The target was an Asp23/Gls24 family envelope stress response protein from Dialister.

Target sequence: MAAAEIKTSLGIISISEQVLATIARDTALQINEVMSMDGRYSHGISSVIGDGDAEGVRVSIRNKNVIIDLYICVKHGMRIPAVALQLQEAVKEDIFQYTGITVAEVNVNVQQIVFGAAR

Starting minibinder sequence: GIRVTNEGPKTPEAEKLAKDMAKLLEDAMKADGLSEKDTVEINLNLKPSQVKEVQKKADKAKKKVKKAPHNSFFLAMRLIAQLLQ

Modelled complex:
Amino acid sequence: MAAAEIKTSLGIISISEQVLATIARDTALQINEVMSMDGRYSHGISSVIGDGDAEGVRVSIRNKNVIIDLYICVKHGMRIPAVALQLQEAVKEDIFQYTGITVAEVNVNVQQIVFGAAR
Amino acid sequence: GIRVTNEGPKTPEAEKLAKDMAKLLEDAMKADGLSEKDTVEINLNLKPSQVKEVQKKADKAKKKVKKAPHNSFFLAMRLIAQLLQ
Repeated sequence: MAAAEIKTSLGIISISEQVLATIARDTALQINEVMSMDGRYSHGISSVIGDGDAEGVRVSIRNKNVIIDLYICVKHGMRIPAVALQLQEAVKEDIFQYTGITVAEVNVNVQQIVFGAAR
Repeated sequence: GIRVTNEGPKTPEAEKLAKDMAKLLEDAMKADGLSEKDTVEINLNLKPSQVKEVQKKADKAKKKVKKAPHNSFFLAMRLIAQLLQ
């Protein structure tokens, strides 16, 4: 399992991708416009094996850059670009506040738009 | 899982500090219901002269984490990252 590293004056902290994915999922679900995470995507081996941890989040580390991919379902009538920006800002801020890691990219993939019940 | 080690001189004080930090994170992880997949490894490089001050900061962090109503693990992570700056 790959890990993000924080170099400090007194040592090195290594944080697993799973921790980052858990923070990102929890942050995304706090956004009112997000209906749910798309459970077909999880960190690690996804829907085929039934891994439910950090559903709808994929974390990658490329050349020491942390990249977060979010897969979400949003409510009908929402302005998708605004929701995406809100998510990007929130996830980067929370990961930085909790770990000190600067996320290079947060990519928002809207998988479904959920319509209210007819009637 | 949590692993904390010190690459600096191995003294009883440094070993106690590493053990205390690991326990703080382990306890916070259990309190938040995190799985074994949620891993943190900390490799300290402390001079003997630094251990007492870092222990003092770690004890303060432990008290703050115990008072937290939720998100204990992420608070503990933030506080430990800050004290190692």

All structures and effects on binding described here were computed predictions, and none was measured.

## Step 1: Asn43Thr/Leu75Glu

Binder Asn43, on strand 2, paired its backbone with target Ile12, while Leu75, on binder helix 3, had no lasting target contact. The verdict on Asn43Thr/Leu75Glu was stabilizing for predicted binding, and it became the current lead.

Thr43 kept the backbone hydrogen bond, and Glu75 grazed target Tyr98. Threonine's preference for strands may have helped, but neither edit was tested alone.

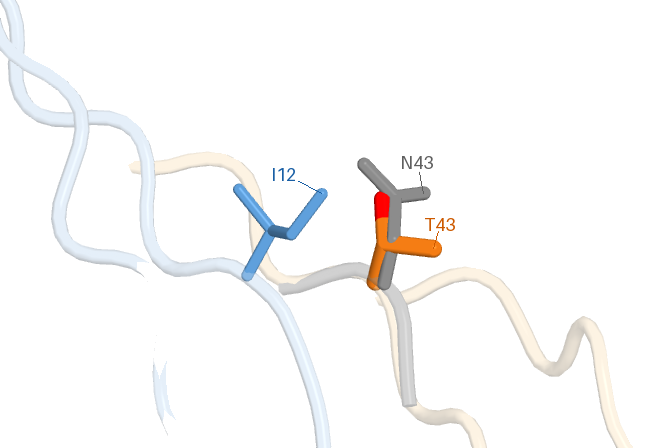
Asn43Thr beside target Ile12, with the old side chain in gray, the new one in orange and the target in blue. Here and below, any dashes link polar atoms that lie close in one sampled model; only those that persist from model to model count as bonds in the text.

## Step 2: Ala81Arg

Ala81, on binder helix 3, only brushed target Ile13 and Thr99. As a result of Ala81Arg, predicted affinity was gained, and the edit was carried forward.

Arg81 lay against target Ile6, Ile13, Thr99 and Gly100 and hydrogen-bonded to the backbone of Gln97 and Thr99, although binder Met77 lost its packing against target Ile15. Arginine's long stem probably covered surface that alanine could not reach, while its tip donated hydrogen bonds to carbonyls.

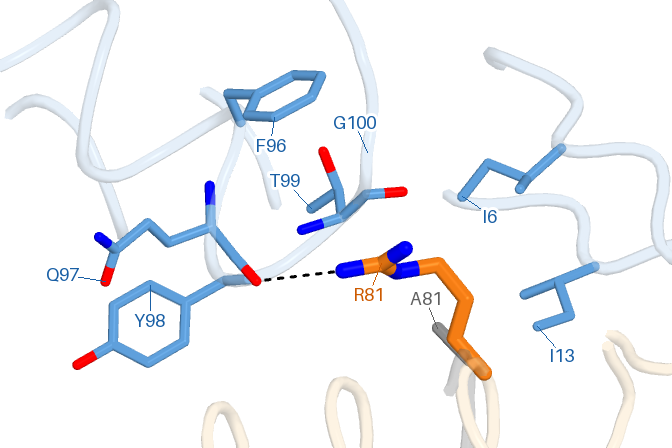
Ala81Arg among target Ile6, Ile13 and Phe96 through Gly100.

## Step 3: Thr39His/Leu44Trp

On binder strand 2, Thr39 hydrogen-bonded with target Ser16, and Leu44 lightly touched target Leu10 and Gly11. The predicted binding call for Thr39His/Leu44Trp was a large loss, so the current lead stayed.

The variant could not be placed reliably on the target. Either bulky ring might have disturbed the strand pairing.

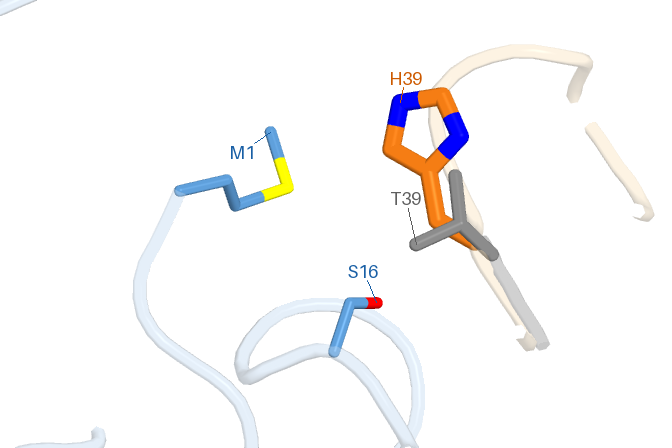
Thr39His near target Met1 and Ser16.

## Step 4: Lys37Arg

Lys37, in a binder loop, rested against target Gln18 and made backbone-mediated hydrogen bonds with Ser16 and Asp51. Lys37Arg was judged about neutral for predicted binding and was not kept.

Arg37 retained the bond to target Ser16 and formed a salt bridge with Asp53 in place of the other contacts. Either long, positive side chain seemed to suit this acidic target loop.

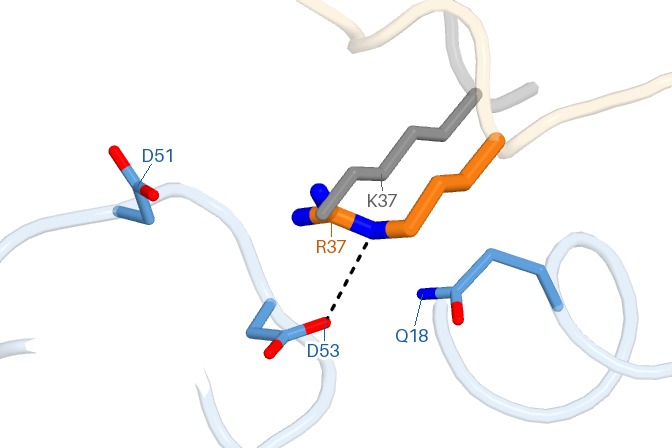
Lys37Arg with target Gln18, Asp51 and Asp53.

## Step 5: Asp38Glu/Arg78Tyr

Binder loop residue Asp38 touched target Val19 and hydrogen-bonded to Thr22, while Arg78, on binder helix 3, leaned on target Gln97 and Tyr98. With Asp38Glu/Arg78Tyr, modelled affinity was neither clearly gained nor lost, and the current lead stood.

Glu38 kept the aspartate's contacts and added target Gln18, whereas Tyr78 held only Tyr98. Binder Met77 regained target Ile15. The edits may each have been tolerated, or their effects may have cancelled.

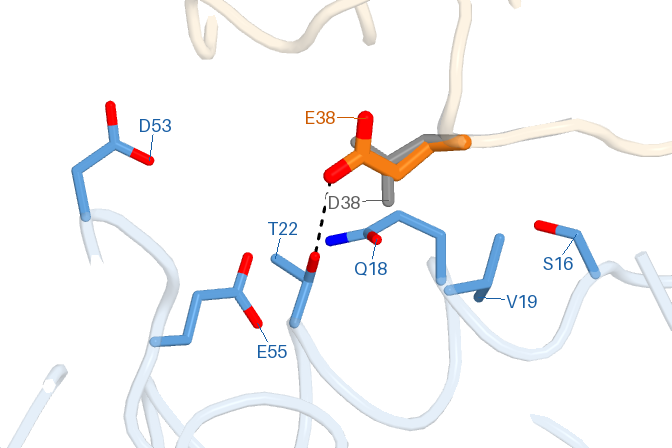
Asp38Glu with nearby target residues, including Gln18, Val19 and Thr22.

## Step 6: Gln50Phe

Gln50, on binder helix 2, made only glancing contact with target Leu10. The computed binding call for Gln50Phe was a large loss, and the edit was dropped.

Phe50 settled against target Leu10, but binder Leu46 lost its own packing there. Binder Lys37 also lost its bond to target Ser16, and binder Met77 shifted from target Val19 to Ile15. The ring may have competed with Leu46, adding a local contact at the expense of the wider fit.

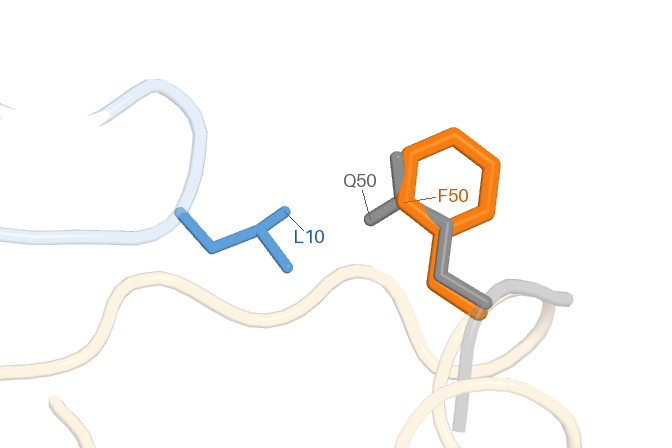
Gln50Phe beside target Leu10.

## Step 7: Leu44Ile/Leu84Tyr

Binder Leu44 skimmed target Leu10 and Gly11. Leu84, at the end of binder helix 3, nestled among target Thr8, Leu10 and Ile13 and made backbone hydrogen bonds along Thr8, Ser9 and Leu10. Leu44Ile/Leu84Tyr was predicted to be strongly destabilizing for binding and was set aside.

No dependable binding arrangement emerged. Tyrosine may have been too large for the space around Leu84, though the strand edit could also have contributed.

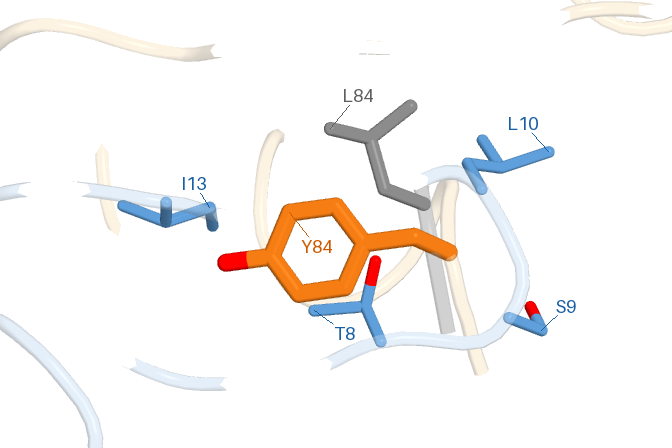
Leu84Tyr with target Thr8, Ser9, Leu10 and Ile13.

## Step 8: Arg81Leu/Leu84Trp

Binder Arg81 spanned target Ile6, Ile13 and the backbone around Thr99, and binder Leu84 held target Thr8 through Leu10. As a result of Arg81Leu/Leu84Trp, much predicted affinity was lost, and neither edit was kept.

The complex was too uncertain for contacts to be read. Leucine cannot supply arginine's side-chain hydrogen bonds, and tryptophan needs far more room than leucine, so either could have been responsible.

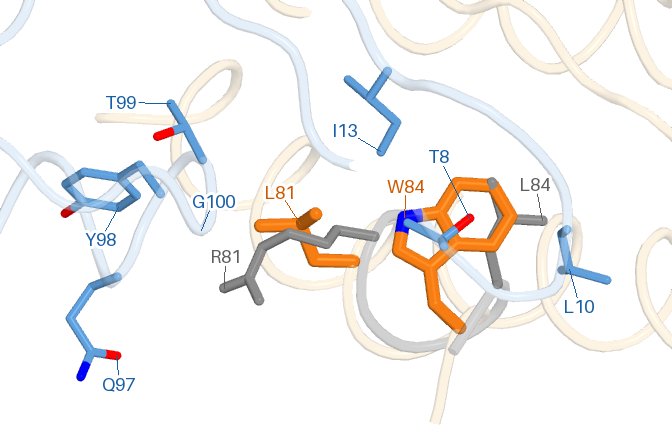
Arg81Leu/Leu84Trp with target Thr8, Leu10, Ile13 and Gln97 through Gly100.

## Step 9: Arg81Ala/Leu84Gln

The same binder positions, both in contact with target Ile13, next received a small and a polar side chain. The modelled binding call for Arg81Ala/Leu84Gln was a large loss, leaving the current lead unchanged.

Again the binder had no trustworthy placement. Alanine presumably gave up the gain of step 2, while glutamine would have brought an amide to a largely nonpolar patch.

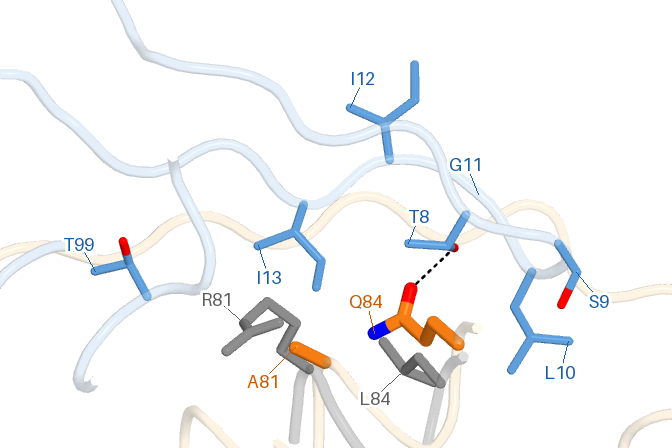
Arg81Ala/Leu84Gln with target Thr8 through Ile13 and Thr99.

## Step 10: Phe73Gln

Phe73, on binder helix 3, just reached target Val19. The verdict on Phe73Gln was strongly destabilizing for computed binding, and phenylalanine was retained.

Gln73 lay against target Tyr98. Binder Lys37 lost its contacts with target Ser16 and Gln18, and binder Phe74 no longer packed against target Thr22. These scattered changes suggested that the ring helped maintain the binder's shape or seating despite its slight direct contact.

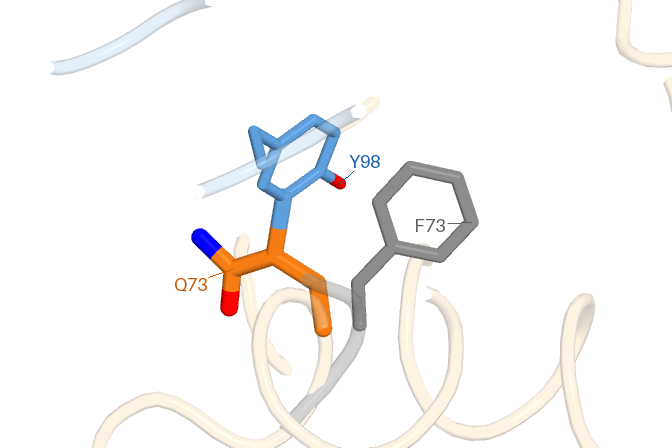
Phe73Gln near target Tyr98, with the old binder laid onto the new pose.

## Step 11: Leu44Thr

Binder Leu44, at the fringe of target Leu10 and Gly11, was now edited alone. With Leu44Thr, predicted affinity was lost, and the current lead was kept.

Thr44 made the same faint contacts, so these did not explain the result. Leucine's larger nonpolar side chain may have supported the binder's own fold.

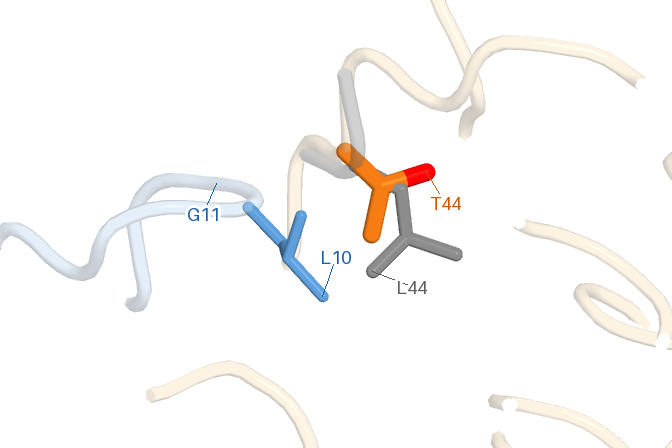
Leu44Thr beside target Leu10 and Gly11.

## Step 12: Glu41His/Leu84Tyr

Glu41, on binder strand 2, paired its backbone with target Ser14, and binder Leu84 sat against target Thr8, Leu10 and Ile13. The predicted binding call for Glu41His/Leu84Tyr was a large loss, and the pair was discarded.

No reliable complex was obtained. Leu84Tyr was shared with step 7, which made it the likelier cause without isolating it.

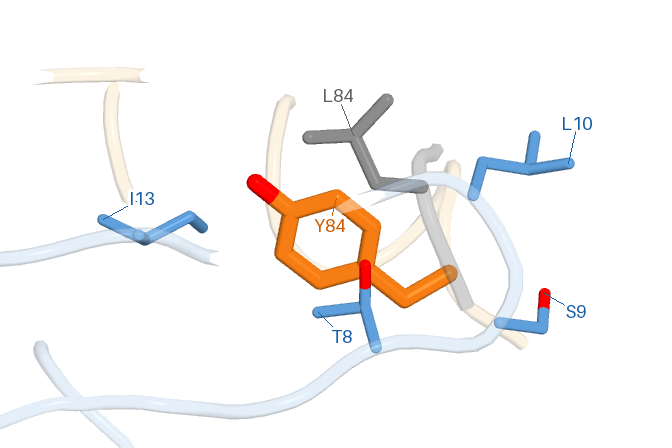
Leu84Tyr with target Thr8, Ser9, Leu10 and Ile13, the variant laid onto the earlier design's pose.

## Step 13: Leu46Ile/Leu84Gln

Binder loop residue Leu46 and binder Leu84 both pressed on target Leu10. Leu46Ile/Leu84Gln was rated strongly destabilizing for modelled binding and went no further.

The binder's position was unresolved. Changing one leucine's branching and making the other polar may have spoiled the nonpolar cover over target Leu10.

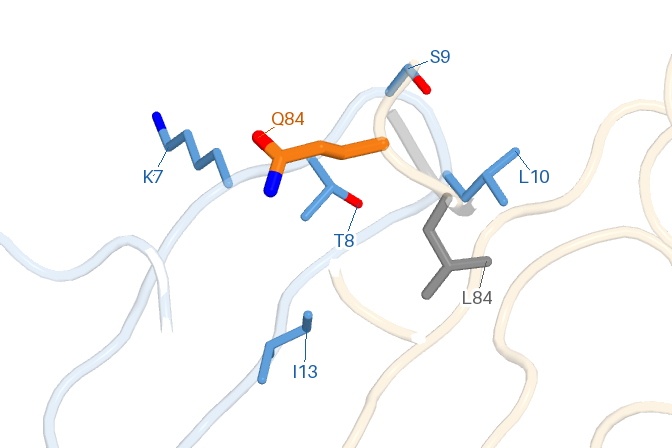
Leu84Gln with target Lys7 through Leu10 and Ile13.

## Step 14: Thr39Lys/Ala58Leu

Binder Thr39 hydrogen-bonded with target Ser16, while Ala58, on binder helix 2, made no persistent target contact. As a result of Thr39Lys/Ala58Leu, predicted affinity was essentially neither gained nor lost, and the edits were not adopted.

Lys39 preserved the bonds to target Ser16 and also reached Met1, while Leu58 stayed off the interface. Pairing through the backbone probably allowed some freedom of side chain at position 39.

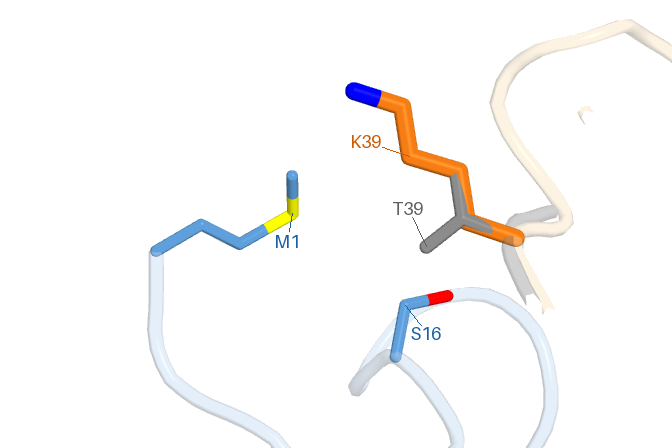
Thr39Lys near target Met1 and Ser16.

## Step 15: Met77Ile

Met77, on binder helix 3, rested on target Val19. The computed binding call for Met77Ile was a large gain, and this variant became the current lead.

Ile77 only lightly touched target Ile15, Val19, Tyr98 and Thr99. Nearby, binder Phe73 now packed against target Val19 and binder Arg78 gained a backbone hydrogen bond with target Tyr98, though binder Lys37 lost its bond to target Ser16. The shorter, less flexible isoleucine may have let the whole helix seat more closely.

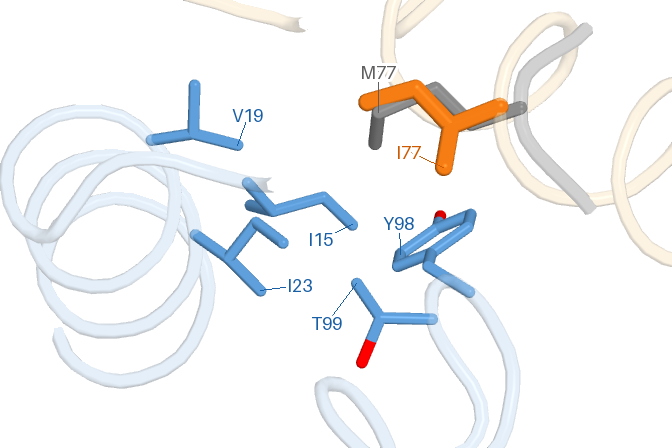
Met77Ile among target Ile15, Val19, Ile23, Tyr98 and Thr99.

## Step 16: Arg81Ala

Binder Arg81 still covered target Ile6, Ile13, Thr99 and Gly100 and bonded to the backbone of Gln97 and Thr99. The verdict on Arg81Ala was destabilizing for predicted binding, so arginine stayed.

Ala81 merely grazed target Thr8 and Ile13. Target Asp53 lost its salt bridge with binder Lys37 and lay near the like charge of binder Asp38, and binder Leu84 lost its backbone pairing with target Ser9. As in step 2, arginine's reach appeared to matter. The loss was milder than in step 9, hinting that Leu84Gln had contributed there, although the leads differed at position 77.

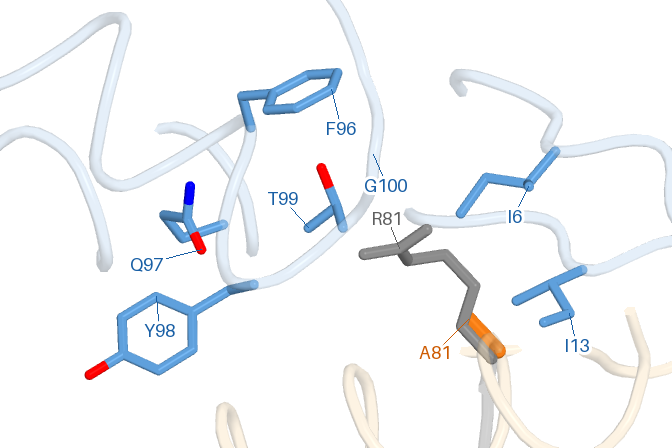
Arg81Ala among target Ile6, Ile13 and Phe96 through Gly100.

## The final design and what the target favored

The best design overall came from step 15. It carried Asn43Thr/Leu75Glu/Met77Ile/Ala81Arg, had a confidently modelled interface and ranked far above the start in predicted binding.

Final sequence: GIRVTNEGPKTPEAEKLAKDMAKLLEDAMKADGLSEKDTVEITLNLKPSQVKEVQKKADKAKKKVKKAPHNSFFEAIRLIRQLLQ

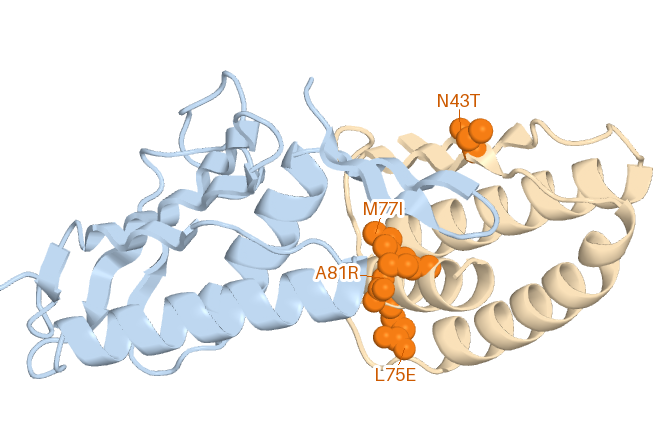
The whole final complex, with the target in pale blue, the binder in pale orange and side chains that differ from the start as orange spheres.

The predictions favored a binder whose residues 39, 41, 43 and 45 paired backbone to backbone with target Ser16, Ser14, Ile12 and Leu10. Alongside, nonpolar binder Ile42 and Leu46 covered target Ile13 and Leu10. Lysine or arginine at binder position 37 suited the target's acidic loop, and an acidic residue at 38 hydrogen-bonded to target Thr22.

On binder helix 3, the clearest preferences were for compact, nonpolar isoleucine at 77 and for arginine at 81, which combined packing with hydrogen bonds to the target backbone. Aromatic binder Phe73 met target Val19, and binder Phe74 and Arg78 met target Tyr98. Leucine appeared best retained at binder position 84, since every variant with an aromatic or polar replacement fared far worse, although each carried a second edit.

The predictions also argued against phenylalanine at binder position 50, glutamine at 73 and threonine at 44. The original residues there had scarcely touched the target, so light contact did not make a position safe to edit.